# Side chains at a chemotaxis protein's surface

A lone arginine sits on a loop at this site, beside helices bearing small, hydrophobic and acidic side chains. The target is a methyl-accepting chemotaxis protein from Rhodococcus, and the binder is a 64-residue minibinder.

Target sequence: MRGGVEGDFGRAAQQIGSAAVSAQLSLQVFADGRNTTAATDTALSDMLEEVDQAVSATADREVDTPDQGTLRAEVLQAANTVTGQIIRGRDIVAGVGEQTELTAVAAELGRTGTELLDLGDRLEAAG

Starting binder: MELDGYIVELTDDGTTIVFDEDGNVVLTEENFNAEDVKLEFTDDGTIYVYLYLDGRRFYFAIPR

This is the structural model for those sequences.
Amino acid sequence: MRGGVEGDFGRAAQQIGSAAVSAQLSLQVFADGRNTTAATDTALSDMLEEVDQAVSATADREVDTPDQGTLRAEVLQAANTVTGQIIRGRDIVAGVGEQTELTAVAAELGRTGTELLDLGDRLEAAG
Amino acid sequence: MELDGYIVELTDDGTTIVFDEDGNVVLTEENFNAEDVKLEFTDDGTIYVYLYLDGRRFYFAIPR
Repeated sequence: MRGGVEGDFGRAAQQIGSAAVSAQLSLQVFADGRNTTAATDTALSDMLEEVDQAVSATADREVDTPDQGTLRAEVLQAANTVTGQIIRGRDIVAGVGEQTELTAVAAELGRTGTELLDLGDRLEAAG
Repeated sequence: MELDGYIVELTDDGTTIVFDEDGNVVLTEENFNAEDVKLEFTDDGTIYVYLYLDGRRFYFAIPR
């Protein structure tokens, strides 16, 4: 594991990606009728906090080159997407919105999360 | 493995199964091929199920 700007963004991408995949899992378990609203809400709220920590670390990281600035923007945009997806999932779990959309939200979290994990792996290997 | 009356099994096809102290299935997770599973019991009754794969931690929570 290497330091530097790209390494820091890689670790942030992995943290956000792991939270997104965990959220996918939480929503799938809830959608199957195997978990309570309270436990699902608690887990999703923890994952939002983890994403927020990674956002703060990414936004506050100073960059030295334009390419690093583009990478920071990519990570922040993906984080914003994940945050919105988790919030939507949490709203649906709480009874706000369409239960029939929960599987689609979970699938989007998995897709976005996997992409972030792959990005994080590339950034840590390259850096 | 048994944690505070709960049994967790990890099958070769990647299914995680949680049983209660009476042997009833509380939870199954499919299509997640975890290498290790760990439970955390909290004071408010929430149980965190941690799944480890490729050096990463994922999780969800269940009620006691």

All structures here are predicted, and every binding outcome is computed from them rather than measured. Each mutant is made from the best design so far and compared with it, and its edits carry forward only where stated. Edits always refer to binder residues.

## Strand 6 and other interface positions

What does L51->Y do on strand 6, in a starting binder that the model cannot place reliably on the target?

Result: The mutant ranks lower. Its placement is also uncertain, so contacts cannot explain the difference.

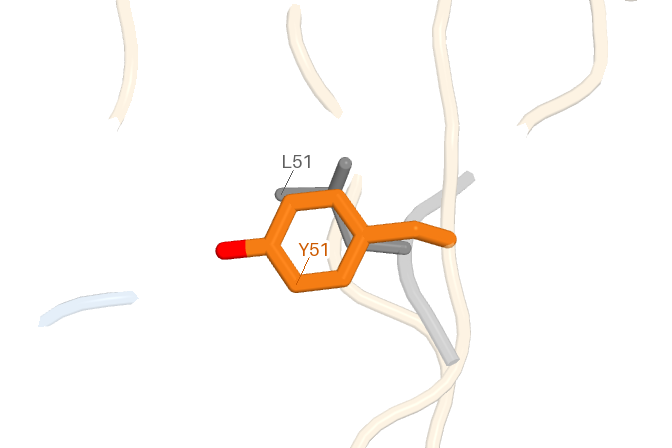
L51->Y, with the old binder laid onto the new pose: old side chains are gray, new ones orange and target residues blue, though none is near enough here. Throughout, dashed lines are the polar contacts of just the one model drawn; the text follows the consensus of the predictions, so the two can differ.

What about T46->L, on the same strand, where the threonine has no contacts that can be assigned?

Result: Predicted binding is greatly improved, and the edit is kept. The binder now has a defined pose, with L46 against target A39 and T42. Leucine probably covers this patch of small helical side chains better than the shorter, more polar threonine.

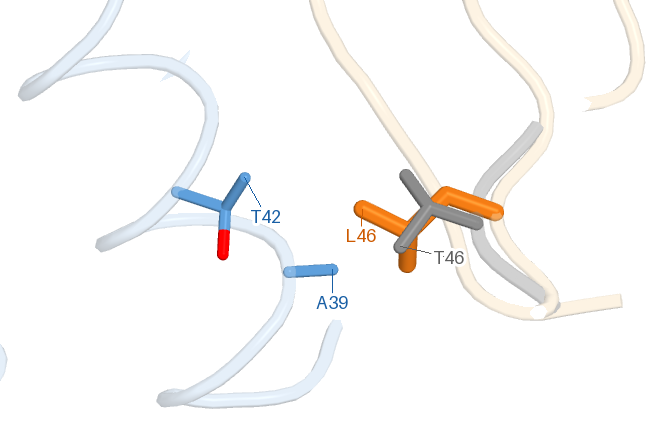
T46->L beside target A39 and T42.

How does E29->Q/P63->V fare, when E29 on strand 4 rests against target L25 and P63 on strand 7 against target T36?

Result: The pair is predicted to weaken binding sharply. No reliable pose remains. Losing either the charge or proline's rigidity could be responsible.

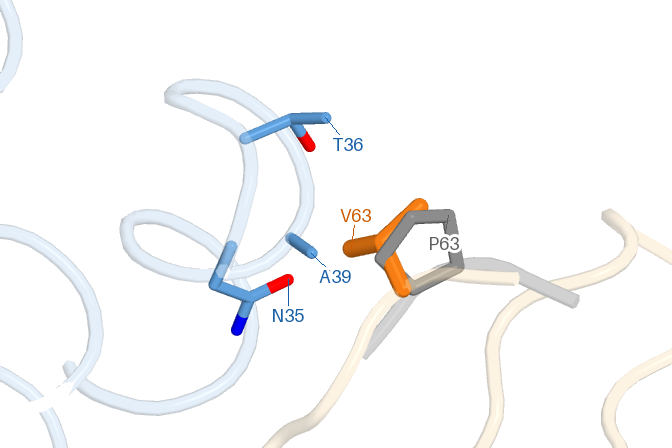
P63->V beside target N35, T36 and A39.

What happens when L46->R replaces the leucine lying against target A39 and T42?

Result: The mutant is far less likely to bind, by the model. Its placement becomes uncertain, which suggests that this patch prefers a hydrophobic partner to a long, charged one.

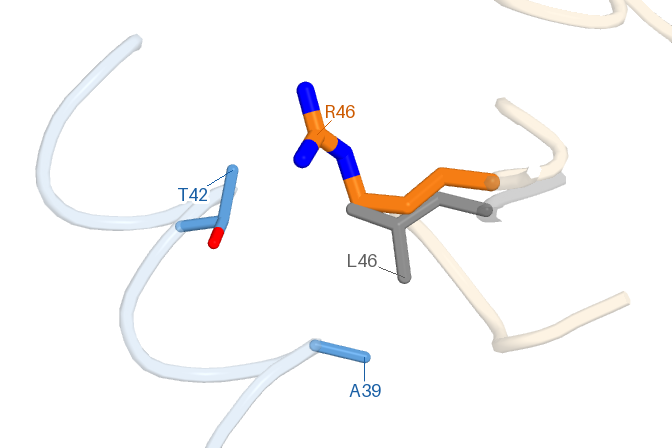
L46->R beside target A39 and T42.

## Strand 4

Does T28->V matter, given that the threonine makes no consistent contact with the target?

Result: It is expected to enhance affinity and carries forward. The V28 backbone hydrogen-bonds to target R34, the loop arginine. Because the bond uses the backbone, valine may help indirectly by settling the strand.

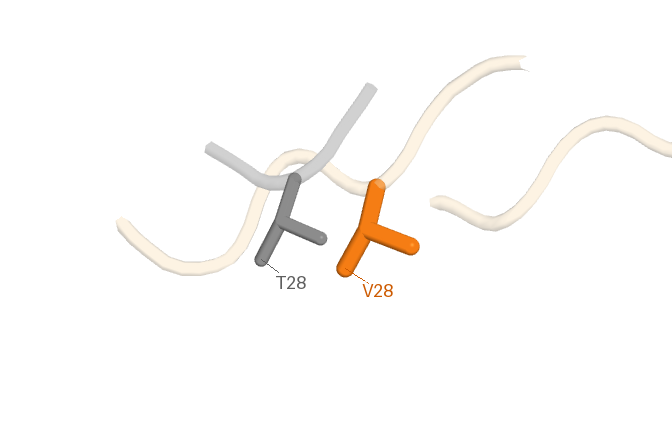
T28->V, with no target residue near enough to draw.

Binder E29 now lies against target L25 and forms a salt bridge with target R34. What does E29->D do?

Result: Predicted binding is reduced. Aspartate only grazes target L25, and both the salt bridge and the neighboring V28 backbone bond disappear. The charge is the same, so shorter reach is the likely cause.

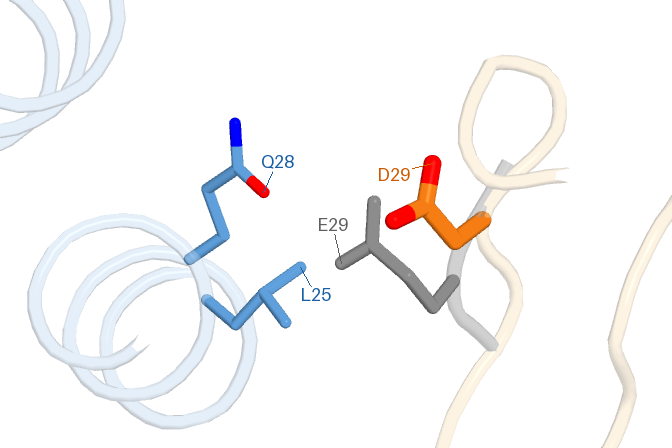
E29->D beside target L25 and Q28, with the old binder laid onto the new pose.

## Strand 7 and its surroundings

What follows from F60->V, where the ring lies against target L25, S26 and V29?

Result: The mutant ranks higher and becomes the best design so far. Valine still meets target L25 and S26, while binder L27 now reaches target V29. The binder's E29 salt bridge and P63 packing on target T36 are lost. A smaller side chain may let the binder sit more comfortably on the helix.

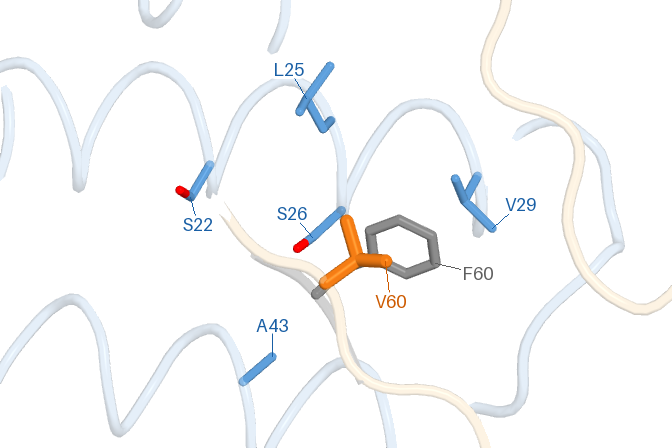
F60->V among target S22, L25, S26, V29 and A43.

Binder F58 touches target S18, V21 and L117. Binder Y59 touches target D46, M47 and E50, hydrogen-bonding to E50 and, through its backbone, to target S22. How does F58->T/Y59->I fare?

Result: It is expected to reduce affinity greatly. The model finds no dependable pose. Removing both rings probably strips away much of the packing, though their separate shares are unknown.

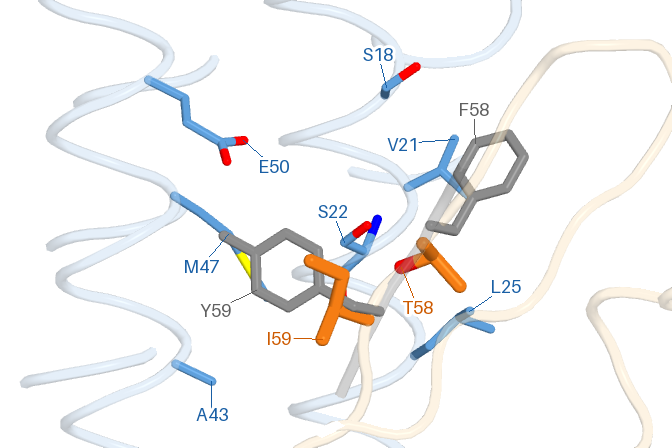
F58->T/Y59->I laid onto the earlier pose, near target residues including S18, V21, M47 and E50.

What about A61->Y, where alanine's contact is a backbone hydrogen bond to target N35?

Result: The mutant ranks far lower. It cannot be placed reliably, perhaps because the ring is too bulky for the space beside the target helix.

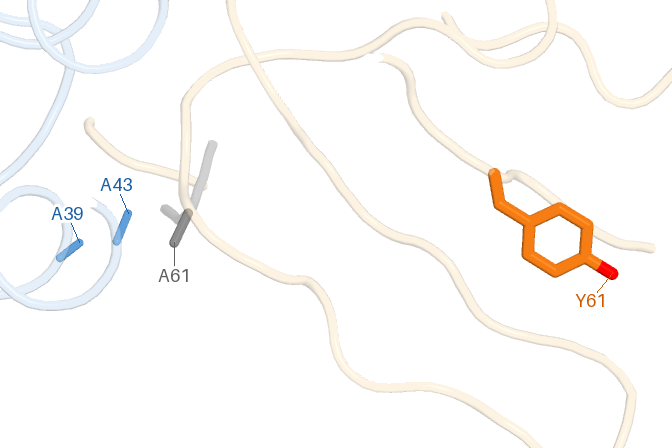
A61->Y laid onto the earlier pose, beside target A39 and A43.

Binder V25, in a loop, has no regular target partner, while V60 meets target L25 and S26. What does V25->W/V60->D do?

Result: Predicted binding is greatly reduced. The pose becomes uncertain. Burying a carboxylate against target L25 is a plausible cause, but the tryptophan may also contribute.

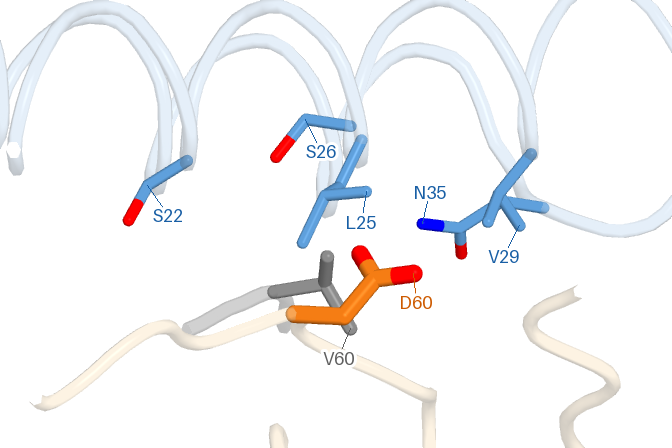
V60->D laid onto the earlier pose, among target S22, L25, S26, V29 and N35.

How does F58->R/Y59->L compare, replacing the rings that reach target V21 and L117 on one side and target M47 and E50 on the other?

Result: This mutant is much less likely to bind, by the model. It has no trustworthy pose, again suggesting that at least one ring matters, although the added charge could also hurt.

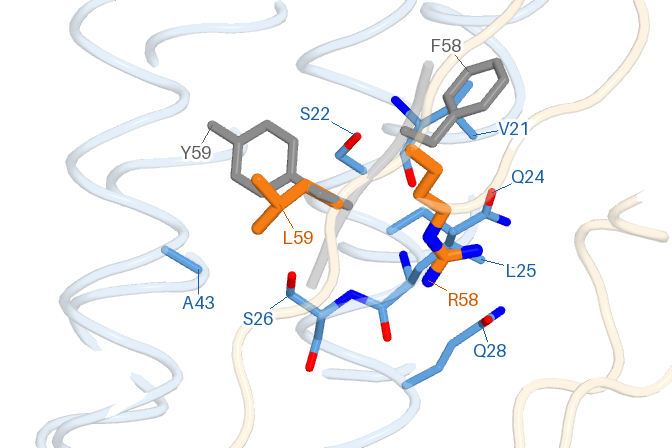
F58->R/Y59->L laid onto the earlier pose, near target residues including V21, S22, L25 and A43.

What if F58->Y simply adds a hydroxyl to the ring touching target S18, V21 and L117?

Result: Predicted binding is essentially unchanged, and F58 stays. Tyrosine keeps target S18 and V21 but loses L117, while binder P63 regains target T36. Either ring seems to serve here.

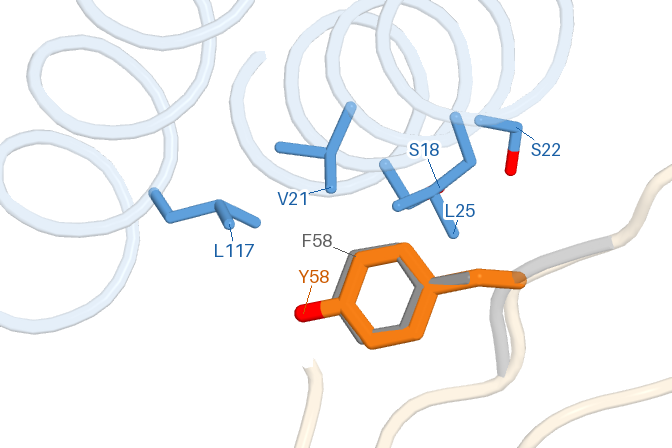
F58->Y among target S18, V21, S22, L25 and L117.

What does A61->I do at the position whose backbone bonds to target N35?

Result: It ranks about the same and is not kept. Isoleucine retains the bond and reaches target T42 and A43, and binder R57 gains a backbone bond to target S18. However, binder L46 loses target A39, and Y59 loses packing on target D46 and E50, so gains and losses may cancel.

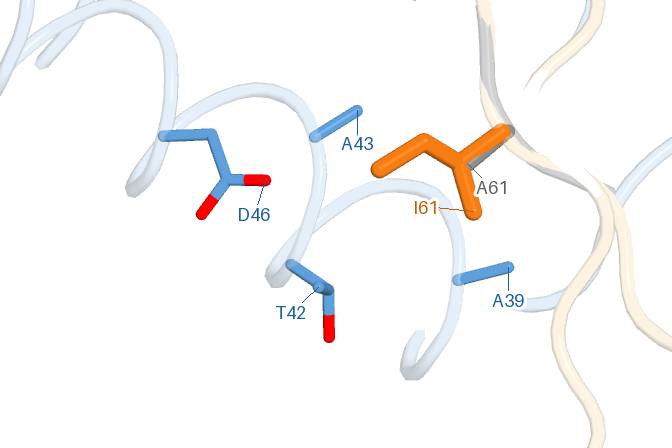
A61->I beside target A39, T42, A43 and D46.

Binder P63 only brushes target N35, T36 and A39. Does P63->A make a difference?

Result: It is predicted to weaken binding. Yet alanine bonds through its backbone to target N35 and rests on target T36, while binder A61 and I62 gain contacts with target A43 and N35, respectively. These contacts do not explain the decline; proline's backbone restraint might.

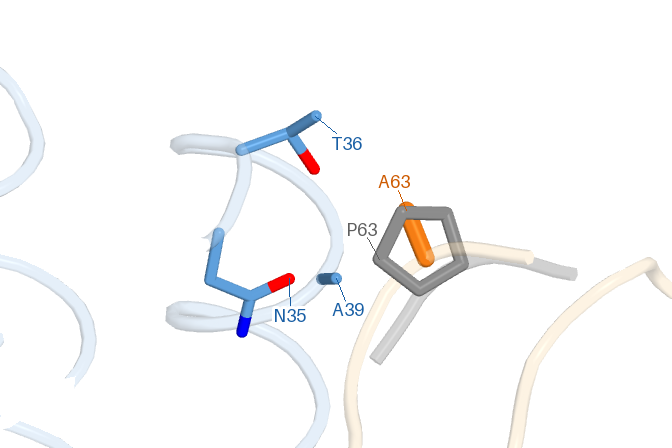
P63->A beside target N35, T36 and A39.

How does A61->H fare, putting a polar ring where alanine offers just its backbone bond to target N35?

Result: The edit is expected to reduce affinity sharply. Histidine keeps that bond, touches target T42 and A43, and hydrogen-bonds to target D46. Binder R57 and P63 also gain contacts. As with tyrosine, crowding may be the cost, or perhaps burial of polar atoms; the contacts alone give no explanation.

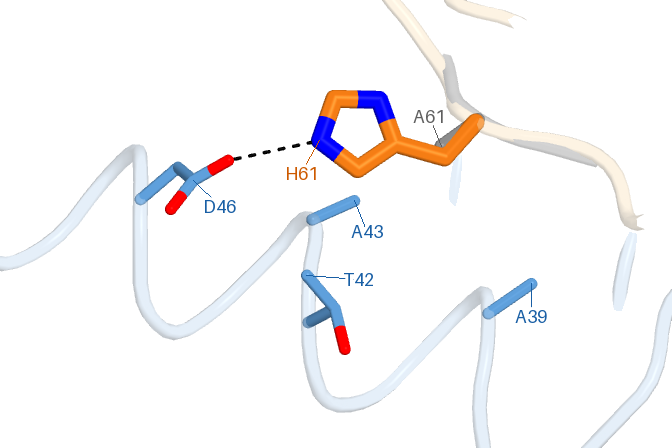
A61->H beside target A39, T42, A43 and D46.

What happens when V60->Y replaces the valine against target L25 and S26?

Result: The mutant ranks lower. Tyrosine additionally reaches target V29, and binder P63 meets target T36, but binder E29 loses target L25. Since phenylalanine also ranks below valine, this position appears to prefer a compact side chain.

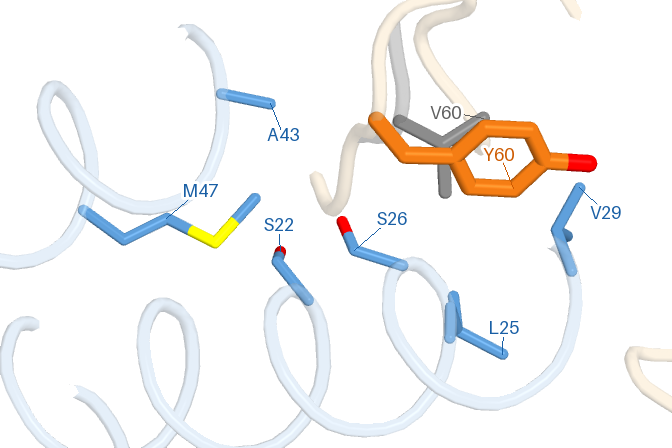
V60->Y among target residues including S22, L25, S26 and V29.

Binder E29 rests on target L25, and the A61 backbone bonds to target N35. What does E29->I/A61->V do?

Result: The pair is predicted to strengthen binding greatly, and both edits are kept. V61 retains the bond and adds packing on target A43, I29 only skims target L25 and V29, and binder L46 loses target A39. Valine may fill a shallow space, and isoleucine may suit nonpolar neighbors better than glutamate, but neither edit is tested alone.

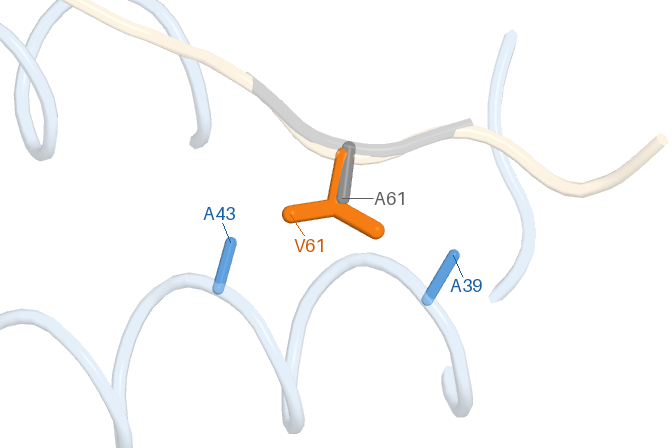
A61->V beside target A39 and A43.

Does R57->Q matter, when the arginine makes only glancing contact with target S18?

Result: Predicted binding is about the same, so R57 stays. Glutamine touches target S18 just as lightly, suggesting that the charge contributes little here.

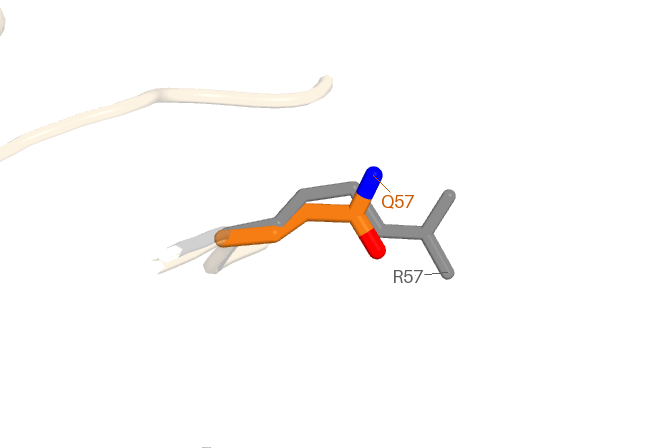
R57->Q, with no target residue near enough to draw.

## The whole interface

The best design overall carries T28->V/E29->I/T46->L/F60->V/A61->V. It ranks far higher than the start, and its interface is predicted with confidence.

Final binder: MELDGYIVELTDDGTTIVFDEDGNVVLVIENFNAEDVKLEFTDDGLIYVYLYLDGRRFYVVIPR

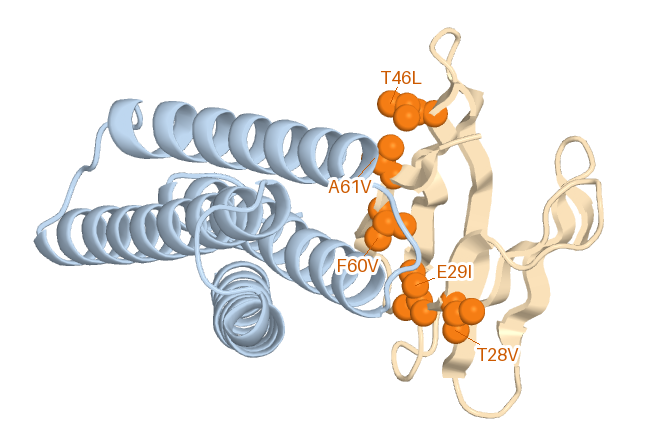
The final complex, with the target pale blue, the binder pale orange and side chains that differ from the start as orange spheres.

The predictions favor an interface built around binder strand 7. An aromatic ring at 58 covers target S18 and V21, with phenylalanine also reaching target L117. Binder Y59 lies against target M47 and hydrogen-bonds to target E50, although it is never edited alone. Compact hydrophobic side chains suit 60, against target L25 and S26, and apparently 61, against target A43. The backbones at 59 and 61 bond to target S22 and N35, and proline is preferred at 63, beside target T36.

Around this strand, the model favors leucine at 46 against target T42, valine at 28 against target R34, and isoleucine at 29 when paired with V61. Unedited binder residues add contacts of untested importance: L27 with target V29, F32 with target L25, Y48 with target D46, and R56 with target L117 and D121.

The predictions argue against rings at 60 or 61, threonine or arginine at 46, aspartate at 29, and removing the rings at 58 and 59 together. They favor side chains that fit the available space, even over ones that make more contacts.